# Reading mutations in a nanobody against an acyl carrier protein

The target is an acyl carrier protein from Streptomycetaceae: MTRSADPADPSDVADWLTRRLAALLEIPAEEIEPTVPLDALGVSSLEEVTITADLEARYGLALPITDLRRHPTILALSAHLAGLPTAHEPHS

The starting nanobody, numbered sequentially along its chain: QVQLVESGGGLVQPRGSLRLSCAASGFTGPILLGSWYRQAPGKEREMVSTIFIDIDGKNYSDSVKGRFTISRDNAKNTVYLHMNSLKPEDTAVYYCNAWTKFKKPWGQGTQVTVSS

Co-folded model of the target and the binder:
């Protein structure tokens, strides 16, 4: 049985997210800032659920909505899906 | 007009080393994410390494882990790929891709050939 949860190519994730958000928000992809939180770009809670489902299907991974909300920019989410630590990870 | 220029490719013997450079010209802002991809003849393009500049986060494919190192020079808006312990299977055209705020240009590619 082949696992499909291998670490995602982070540039591919970031590019896909950019194009997906551009389509959802009906703006040119060039206007999507990769460092701006999704809610500040105008993404609704329903659209966030849709995005997590799309990412799970495309990359064969589990992505709870809480992970999207903890890593709420294109770059932060892409880094998280590649297994990299992000700026707001808690430490003891 | 933003362009990426790769350099540093060439012919090298097995176990040799090369450093590839990817320099952005016509700047519209800092590089946020830099990636190296490669494509050997008859094969699909594959990711080699990615660097997330803000967090200094580095990702490598399994085939190059421990042999290649990605780095950057923010003052020059340049991303590097340090390749050590080169093998014939590393022979490919190496492409860089960089993300700025709104542009995601690709370079034209630089050939790396590792003699067998």
């Amino acid at each position: 049985m082949t696992r499909s949860a291998d670490p995602a190519d982070p540039s591919d994730v970031a590019d896909w997210l950019t194009r997906r958000l551009a389509a959802l928000l009906e703006i040119p992809a060039e206007e999507i800032e990769p460092t701006v939180p999704l809610d500040a770009l105008g993404v609704s809670s329903l659209e966030e659920v849709t995005i997590t489902a799309d990412l799970e299907a495309r990359y064969g991974l589990a992505l709870p909505i809480t992970d999207l909300r903890r890593h709420p920019t294109i770059l932060a989410l892409s880094a998280h899906l590649a297994g990299l630590p992000t700026a707001h990870e808690p430490h003891s | 007009q933003v362009q990426l220029v790769e350099s540093g490719g060439g012919l090298v013997q097995p176990r040799g080393s090369l450093r590839l450079s990817c320099a952005a010209s016509g700047f519209t802002g800092p590089i946020l994410l830099g990636s190296w991809y490669r494509q050997a003849p008859g094969k699909e393009r594959e990711m080699v390494s990615t660097i997330f500049i803000d967090i200094d986060g580095k990702n490598y494919s399994d085939s190059v882990k421990g042999r290649f190192t990605i780095s950057r020079d923010n003052a020059k808006n340049t991303v590097y790929l340090h390749m050590n312990s080169l093998k014939p299977e590393d022979t490919a055209v190496y492409y860089c891709n960089a993300w700025t705020k709104f542009k995601k240009p690709w370079g034209q590619g630089t050939q790396v050939t590792v003699s067998s």

The structures and all effects on binding are a prediction model's presumably reasonable guesses, not measurements.

## The CDR loops

What happens when the binder changes G to V at position 57, in CDR2, and F to Y at position 102, in CDR3? The pair is predicted to destabilize the complex. F102 lies against the target's E30, E31 and E33, while Y102 keeps no steady contact. V57 merely exchanges a glancing touch on target L84 for one on A79. The lost CDR3 packing may explain the result, and the starting sequence remains the working design.

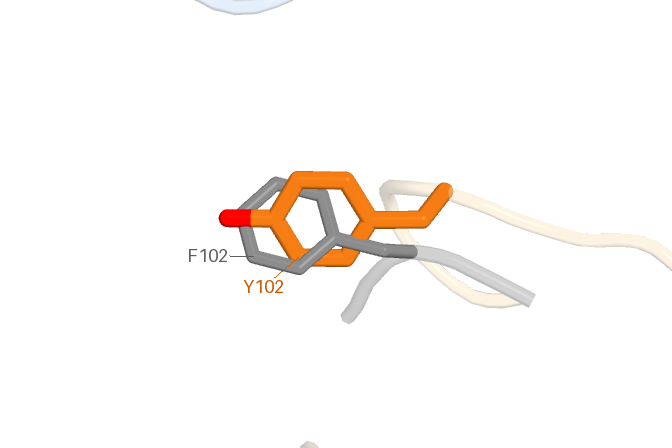
F to Y at position 102, with the old binder laid onto the new pose, the old side chain gray and the new one orange; target residues, blue in the close-ups, are too distant to be drawn here. Here and below, any dashes link polar atoms that lie close in one sampled model; a bond that most other predictions lack is treated as absent in the text.

What about L to Y at position 32 and L to I at position 33, both in CDR1, with F to P at position 102? This mutant is predicted to be helpful and becomes the working design. Both leucines rest on target L75. Y32 keeps that contact, extends its ring to target P34 and T35, and hydrogen-bonds to E33, while I33 adds target P10. P102 only grazes target D15 and R19, so the broader CDR1 contact plausibly outweighs the loss of F102.

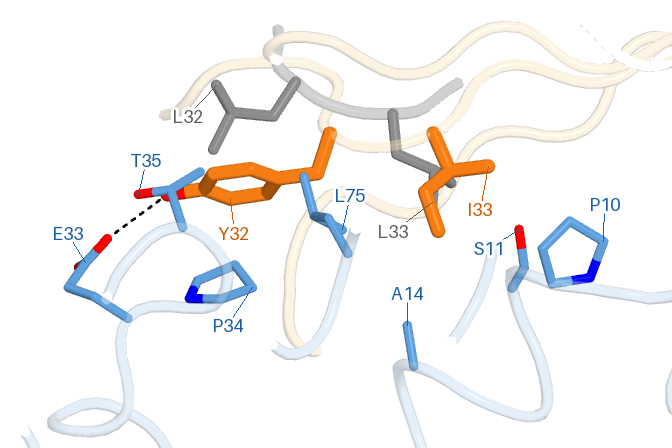
L to Y at position 32 and L to I at position 33, with target residues including P10, E33, P34 and L75.

Suppose the aromatic ring moves along by one, with Y to L at position 32 and I to F at position 33? The swap is computed to be highly unfavorable. No reliable pose emerges, so there are no new contacts to read. Leucine gives up the tyrosine's hydrogen bond, and phenylalanine may fit poorly beside target P10 and L75.

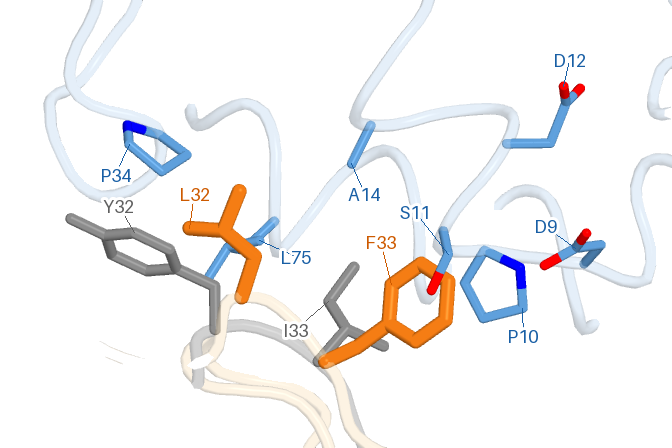
Y to L at position 32 and I to F at position 33, laid onto the earlier pose, near target P10, P34 and L75.

How does CDR2 take D to G at position 54 and K to T at position 58? The pair is predicted to be harmless but no improvement, and it is not kept. Glycine loses the packing of D54 on target T35, and neither residue at 58 steadily touches the target. Binder I55 gains target L75 as W99 leaves it, and K101 gains T18, so gains and losses may cancel.

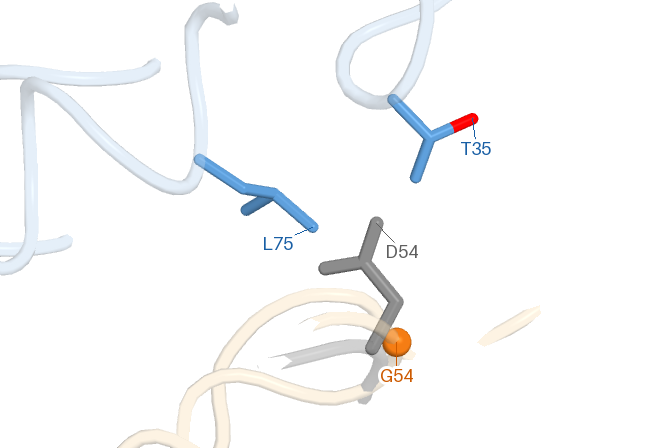
D to G at position 54, with target T35 and L75.

What follows from F to L at position 52 in CDR2, with W to K at position 99 and K to R at position 101 in CDR3? They are predicted to destabilize the complex severely, leaving its pose uncertain. In the working design, F52 covers target P10 and A79, and W99 spans S11, A14, D15, P34 and L75, hydrogen-bonding to D15. K101 pairs with target E33 and bonds to the backbone of E30 and I32. Lysine could hardly replace tryptophan's broad surface, though any of these mutations may contribute.

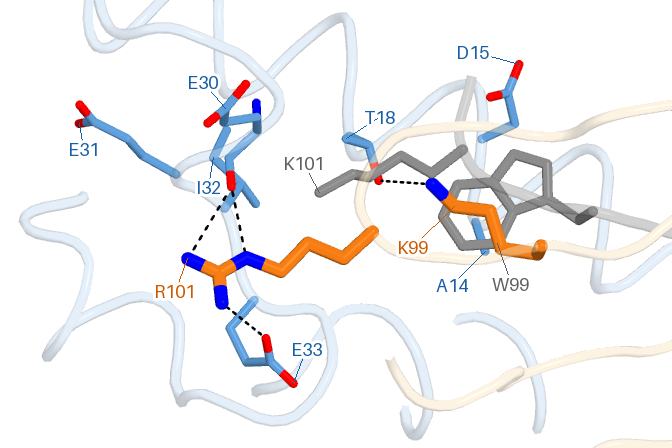
W to K at position 99 and K to R at position 101, with target residues including A14, D15, E30 and E33.

## Around target D9 and P10

What does CDR1 make of P to R at position 30 and S to R at position 35? The mutant is computed to be favorable and is carried forward. P30 has no steady contact and S35 only brushes target S11, whereas R30 forms a salt bridge with target E33, and R35 forms one with D9 while packing on P10. Positive charge suits these acidic partners. It seems to outweigh the lost contacts of binder Y37 with D9, T50 with P10 and K101's salt bridge with E33.

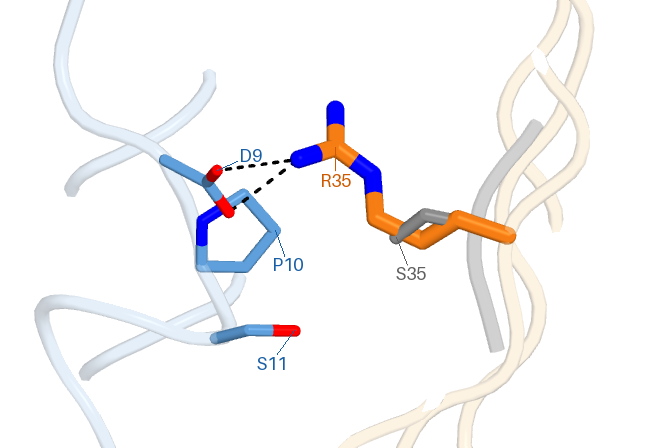
S to R at position 35, with target D9, P10 and S11.

And if we go back, R to S at position 35, while adding F to I at position 52 and G to T at position 57? This combination is predicted to stabilize the complex and becomes the working design. Serine replaces the salt bridge to target D9 with a hydrogen bond, and binder Y37 and T50 recover D9 and P10. I52 keeps target P10 and A79 and adds L75, while T57 just reaches A79. Binder R30 and Y32 let go of target E33, so a snugger fit around P10 may matter more than those bonds.

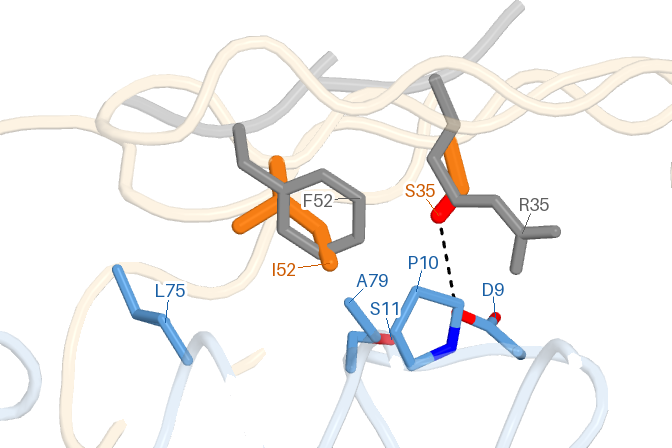
F to I at position 52 and R to S at position 35, with target D9, P10, S11, L75 and A79.

What comes of S to Y at position 35, T to L at position 50 and W to V at position 99? Together they are predicted to be very harmful. The pose shifts, with Y35 bonding to target D9 and S11, and L50 adding L84 to its contact with P10. But V99 touches only target S11, where tryptophan covers A14, D15, T18 and P34, and binder Y37 loses D9. The new hydrogen bonds apparently cannot make up the difference.

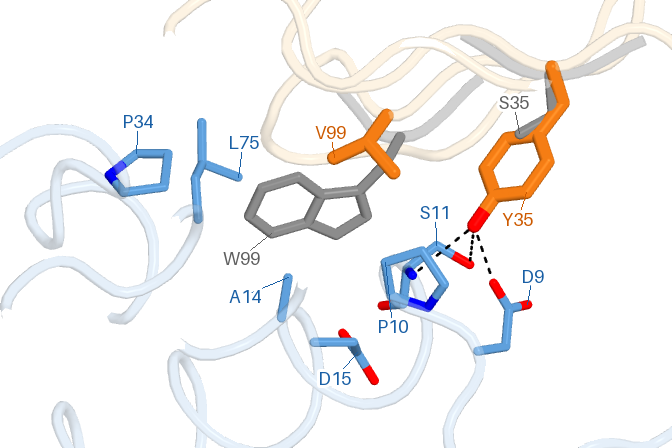
W to V at position 99 and S to Y at position 35, with target residues including D9, S11, A14 and D15.

How about I to V at position 33, D to E at position 54 and P to I at position 102? The set is computed to be unfavorable. The shorter V33 keeps target S11 but loses P10 and L75, and E54 keeps T35 but also loses L75. I102 packs on target A29 and E30, as proline now does, and adds a backbone hydrogen bond to R19. Thinner hydrophobic packing around P10 and L75 is a likely cost.

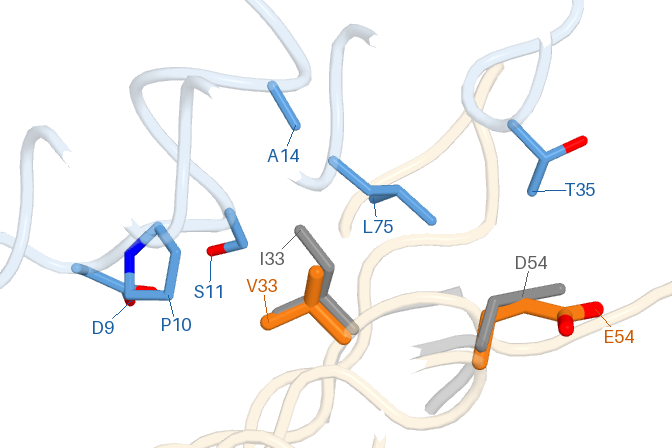
I to V at position 33 and D to E at position 54, with target residues including P10, S11, T35 and L75.

What if two earlier residues return, through S to R at position 35 and P to F at position 102? The pair is predicted to destabilize the complex greatly. R35 regains its salt bridge to target D9, and F102 adds T18 to A29 and E30. Yet binder Y37 and T50 again lose D9 and P10, and D54 loses L75. Arginine at 35 was part of an earlier gain, so its value may depend on its neighbors, or the loss of proline may dominate.

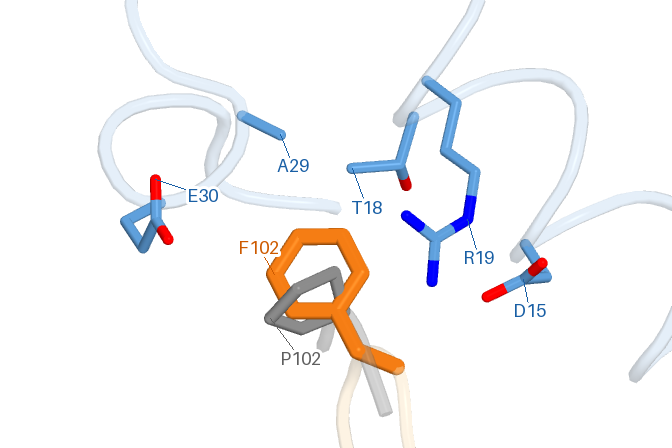
P to F at position 102, with target D15, T18, R19, A29 and E30.

Where do S to G at position 35, I to L at position 52 and P to S at position 102 lead? The mutant is predicted to be harmful. Glycine has no hydroxyl to offer target D9, and S102 keeps E30 but loses A29. L52 touches the same residues as isoleucine. Binder I33 also slips off target P10 and K101 loses its bond to the target's I32 backbone, so several small losses may add up.

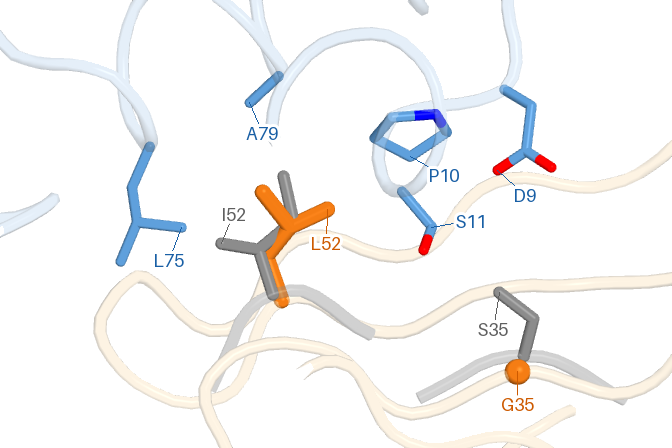
I to L at position 52 and S to G at position 35, with target D9, P10, S11, L75 and A79.

## Target L75 and the surface facing CDR3

What is the effect of I to W at position 33 with P to H at position 102? It is computed to be strongly unfavorable. Tryptophan keeps target P10 and L75 and reaches S78, A79 and L84, but the pose moves. Binder S35 loses D9, T50 and I52 lose P10, and H102 gives up packing on A29 and E30, only skimming D15 and R19. The large ring may win its contacts by displacing its neighbors.

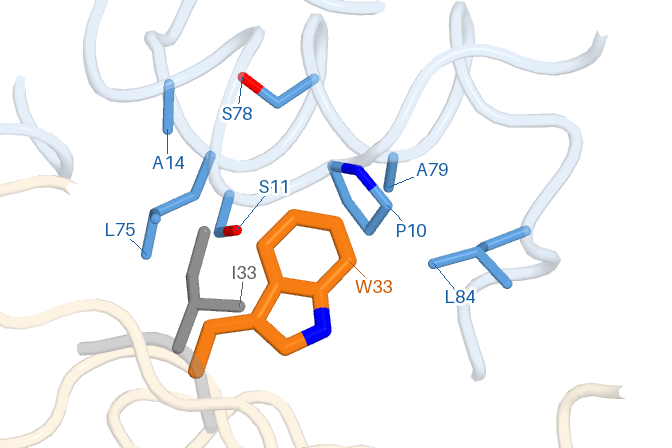
I to W at position 33, with target residues including P10, L75, A79 and L84.

Now move the tryptophan within CDR3: what do W to V at position 99 and P to W at position 102 give? They are predicted to be very harmful, and the model cannot place the binder with confidence. Valine lacks both the ring that lies across target A14, D15, T18 and P34 and the NH that can bond to D15. A tryptophan at 102, where proline meets target A29 and E30, appears to be no substitute.

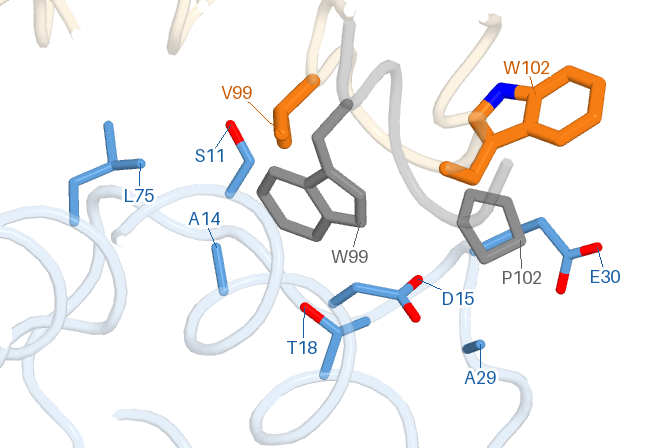
W to V at position 99 and P to W at position 102, with target residues including A14, D15, A29 and E30.

Within CDR2, what about I to T at position 52 and I to L at position 55? The prediction is a large destabilization of the complex. The smaller, more polar T52 holds target L75 but gives up P10 and A79. L55 settles on target L75 and A76, which isoleucine only grazes. Binder S35 and W99 also lose their hydrogen bonds to D9 and D15, suggesting that the disturbance spreads beyond the loop.

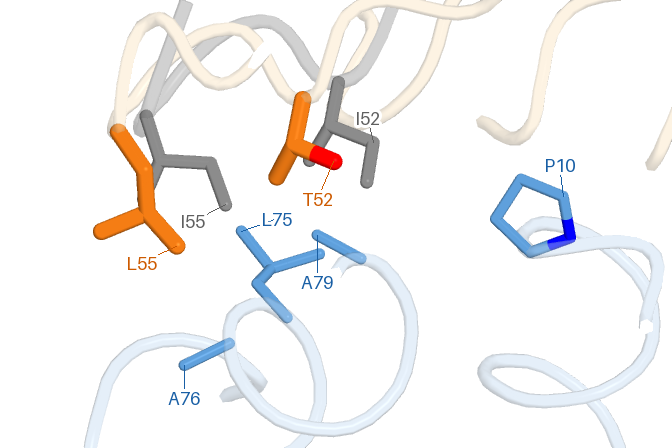
I to T at position 52 and I to L at position 55, with target P10, L75, A76 and A79.

How does the binder fare with I to F at position 52, P to R at position 102 and K to S at position 103? This mutant is computed to be unfavorable. F52 trades target L75 for S78, R102 gains a salt bridge to E30 but loses A29, and position 103 has no steady contact either way. Binder S35 loses D9 as well. The added charge pair seems too little to offset these changes.

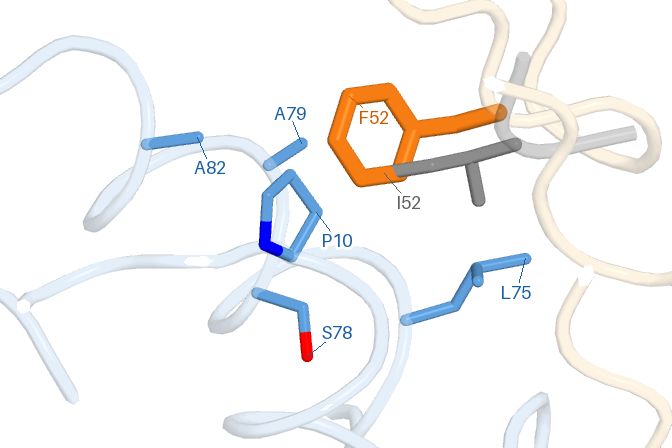
I to F at position 52, with target P10, L75, S78, A79 and A82.

What if P to R at position 102 comes instead with T to V at position 57? That pairing is predicted to be highly harmful. V57 packs more closely on target A79 than threonine does, but R102 now hardly reaches E30 and forms no salt bridge. Binder S35 loses D9 and W99 loses T18. Proline's rigidity may help position CDR3, although the contacts do not fully explain so large a drop.

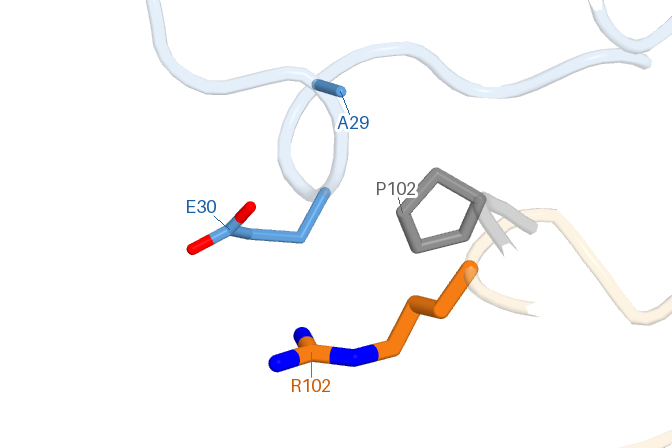
P to R at position 102, with target A29 and E30.

## Around target S11 and D15

What do S to D at position 35, I to L at position 52 and I to L at position 55 do? They are predicted to destabilize the complex sharply. D35 hydrogen-bonds to target S11 but puts a negative charge beside D9, serine's former partner. L52 loses target L75 as L55 takes it up. Repulsion is a plausible cause, even with a new salt bridge from binder K104 to D9.

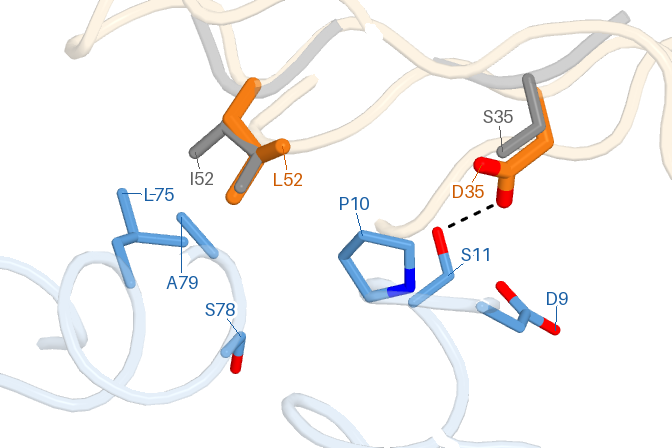
I to L at position 52 and S to D at position 35, with target residues including D9, P10, L75 and A79.

Consider I to R at position 33, K to M at position 101 and K to L at position 104: what would you expect? The result is computed to be very unfavorable, with no dependable pose. Arginine brings charge to a site that packs on target P10 and L75. Methionine cannot reproduce K101's bonds to target E33 and the nearby backbone, and leucine cannot hydrogen-bond to S11 as K104 does beside D15. Each is a plausible mismatch.

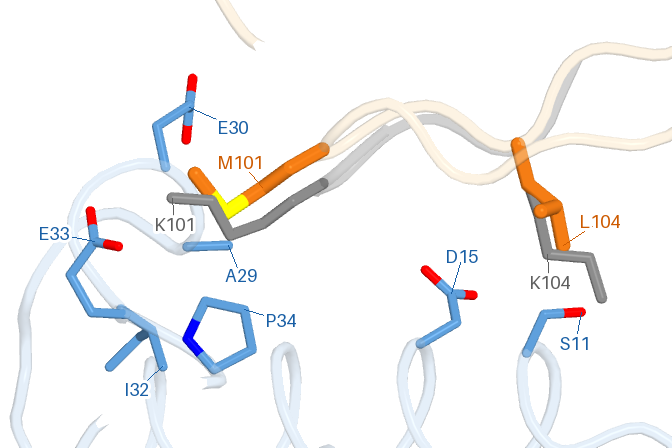
K to M at position 101 and K to L at position 104, laid onto the earlier pose, with target residues including S11, D15, E30 and E33.

And Y to S at position 32, D to Y at position 54 and K to D at position 104? These are predicted to do considerable harm. S32 loses the ring's packing on target P34, and D104 loses S11 and D15, perhaps repelled by this acidic surface. Y54 touches target T35 and L75 just as aspartate does, offering no evident compensation. Binder S35 also loses D9, and W99 loses T18.

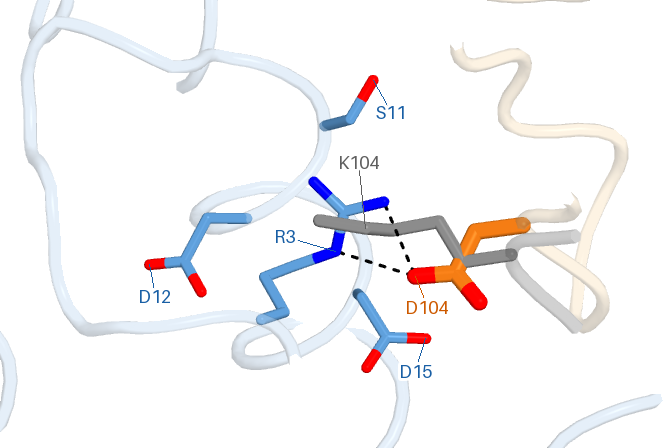
K to D at position 104, with target R3, S11, D12 and D15.

## What the target asks of a binder

The best design carries R30, Y32, I33, I52, T57 and P102 in place of the starting residues. Its interface is modelled with confidence, and it is predicted to form a much more stable complex than the starting nanobody.

Its sequence is: QVQLVESGGGLVQPRGSLRLSCAASGFTGRIYIGSWYRQAPGKEREMVSTIIIDIDTKNYSDSVKGRFTISRDNAKNTVYLHMNSLKPEDTAVYYCNAWTKPKKPWGQGTQVTVSS

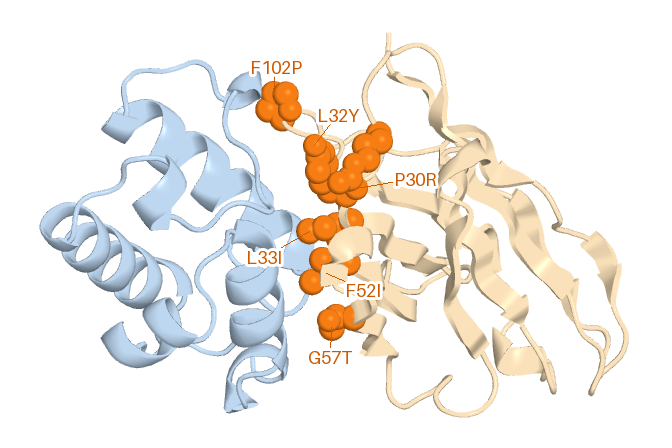
The whole final complex, with the target pale blue, the binder pale orange and the side chains that differ from the start as orange spheres.

Every mutant combines mutations, so preferences at single positions are inferences. The predictions favor medium-sized, branched hydrophobic side chains against target P10, L75 and A79, with isoleucine at binder positions 33 and 52. They favor aromatic surface from Y32 on target P34, and from W99 across A14, D15, T18 and P34, with a hydrogen bond to D15.

At target D9, the favored arrangement is a small hydroxyl at binder position 35 alongside framework Y37, with M47 and T50 packing nearby. In CDR3, the predictions favor lysine at 101 for target E33 and the neighboring backbone, proline at 102 against A29 and E30, and lysine at 104 by S11 and D15. Binder R30 and T57 come along in favorable mutants but make little or no contact in the best design.

The predictions argue against replacing W99 or P102, putting acids at 35 or 104, and placing large rings or charge at 33. Above all, they favor keeping the existing contacts together over adding a salt bridge or bulky side chain that unseats its neighbors.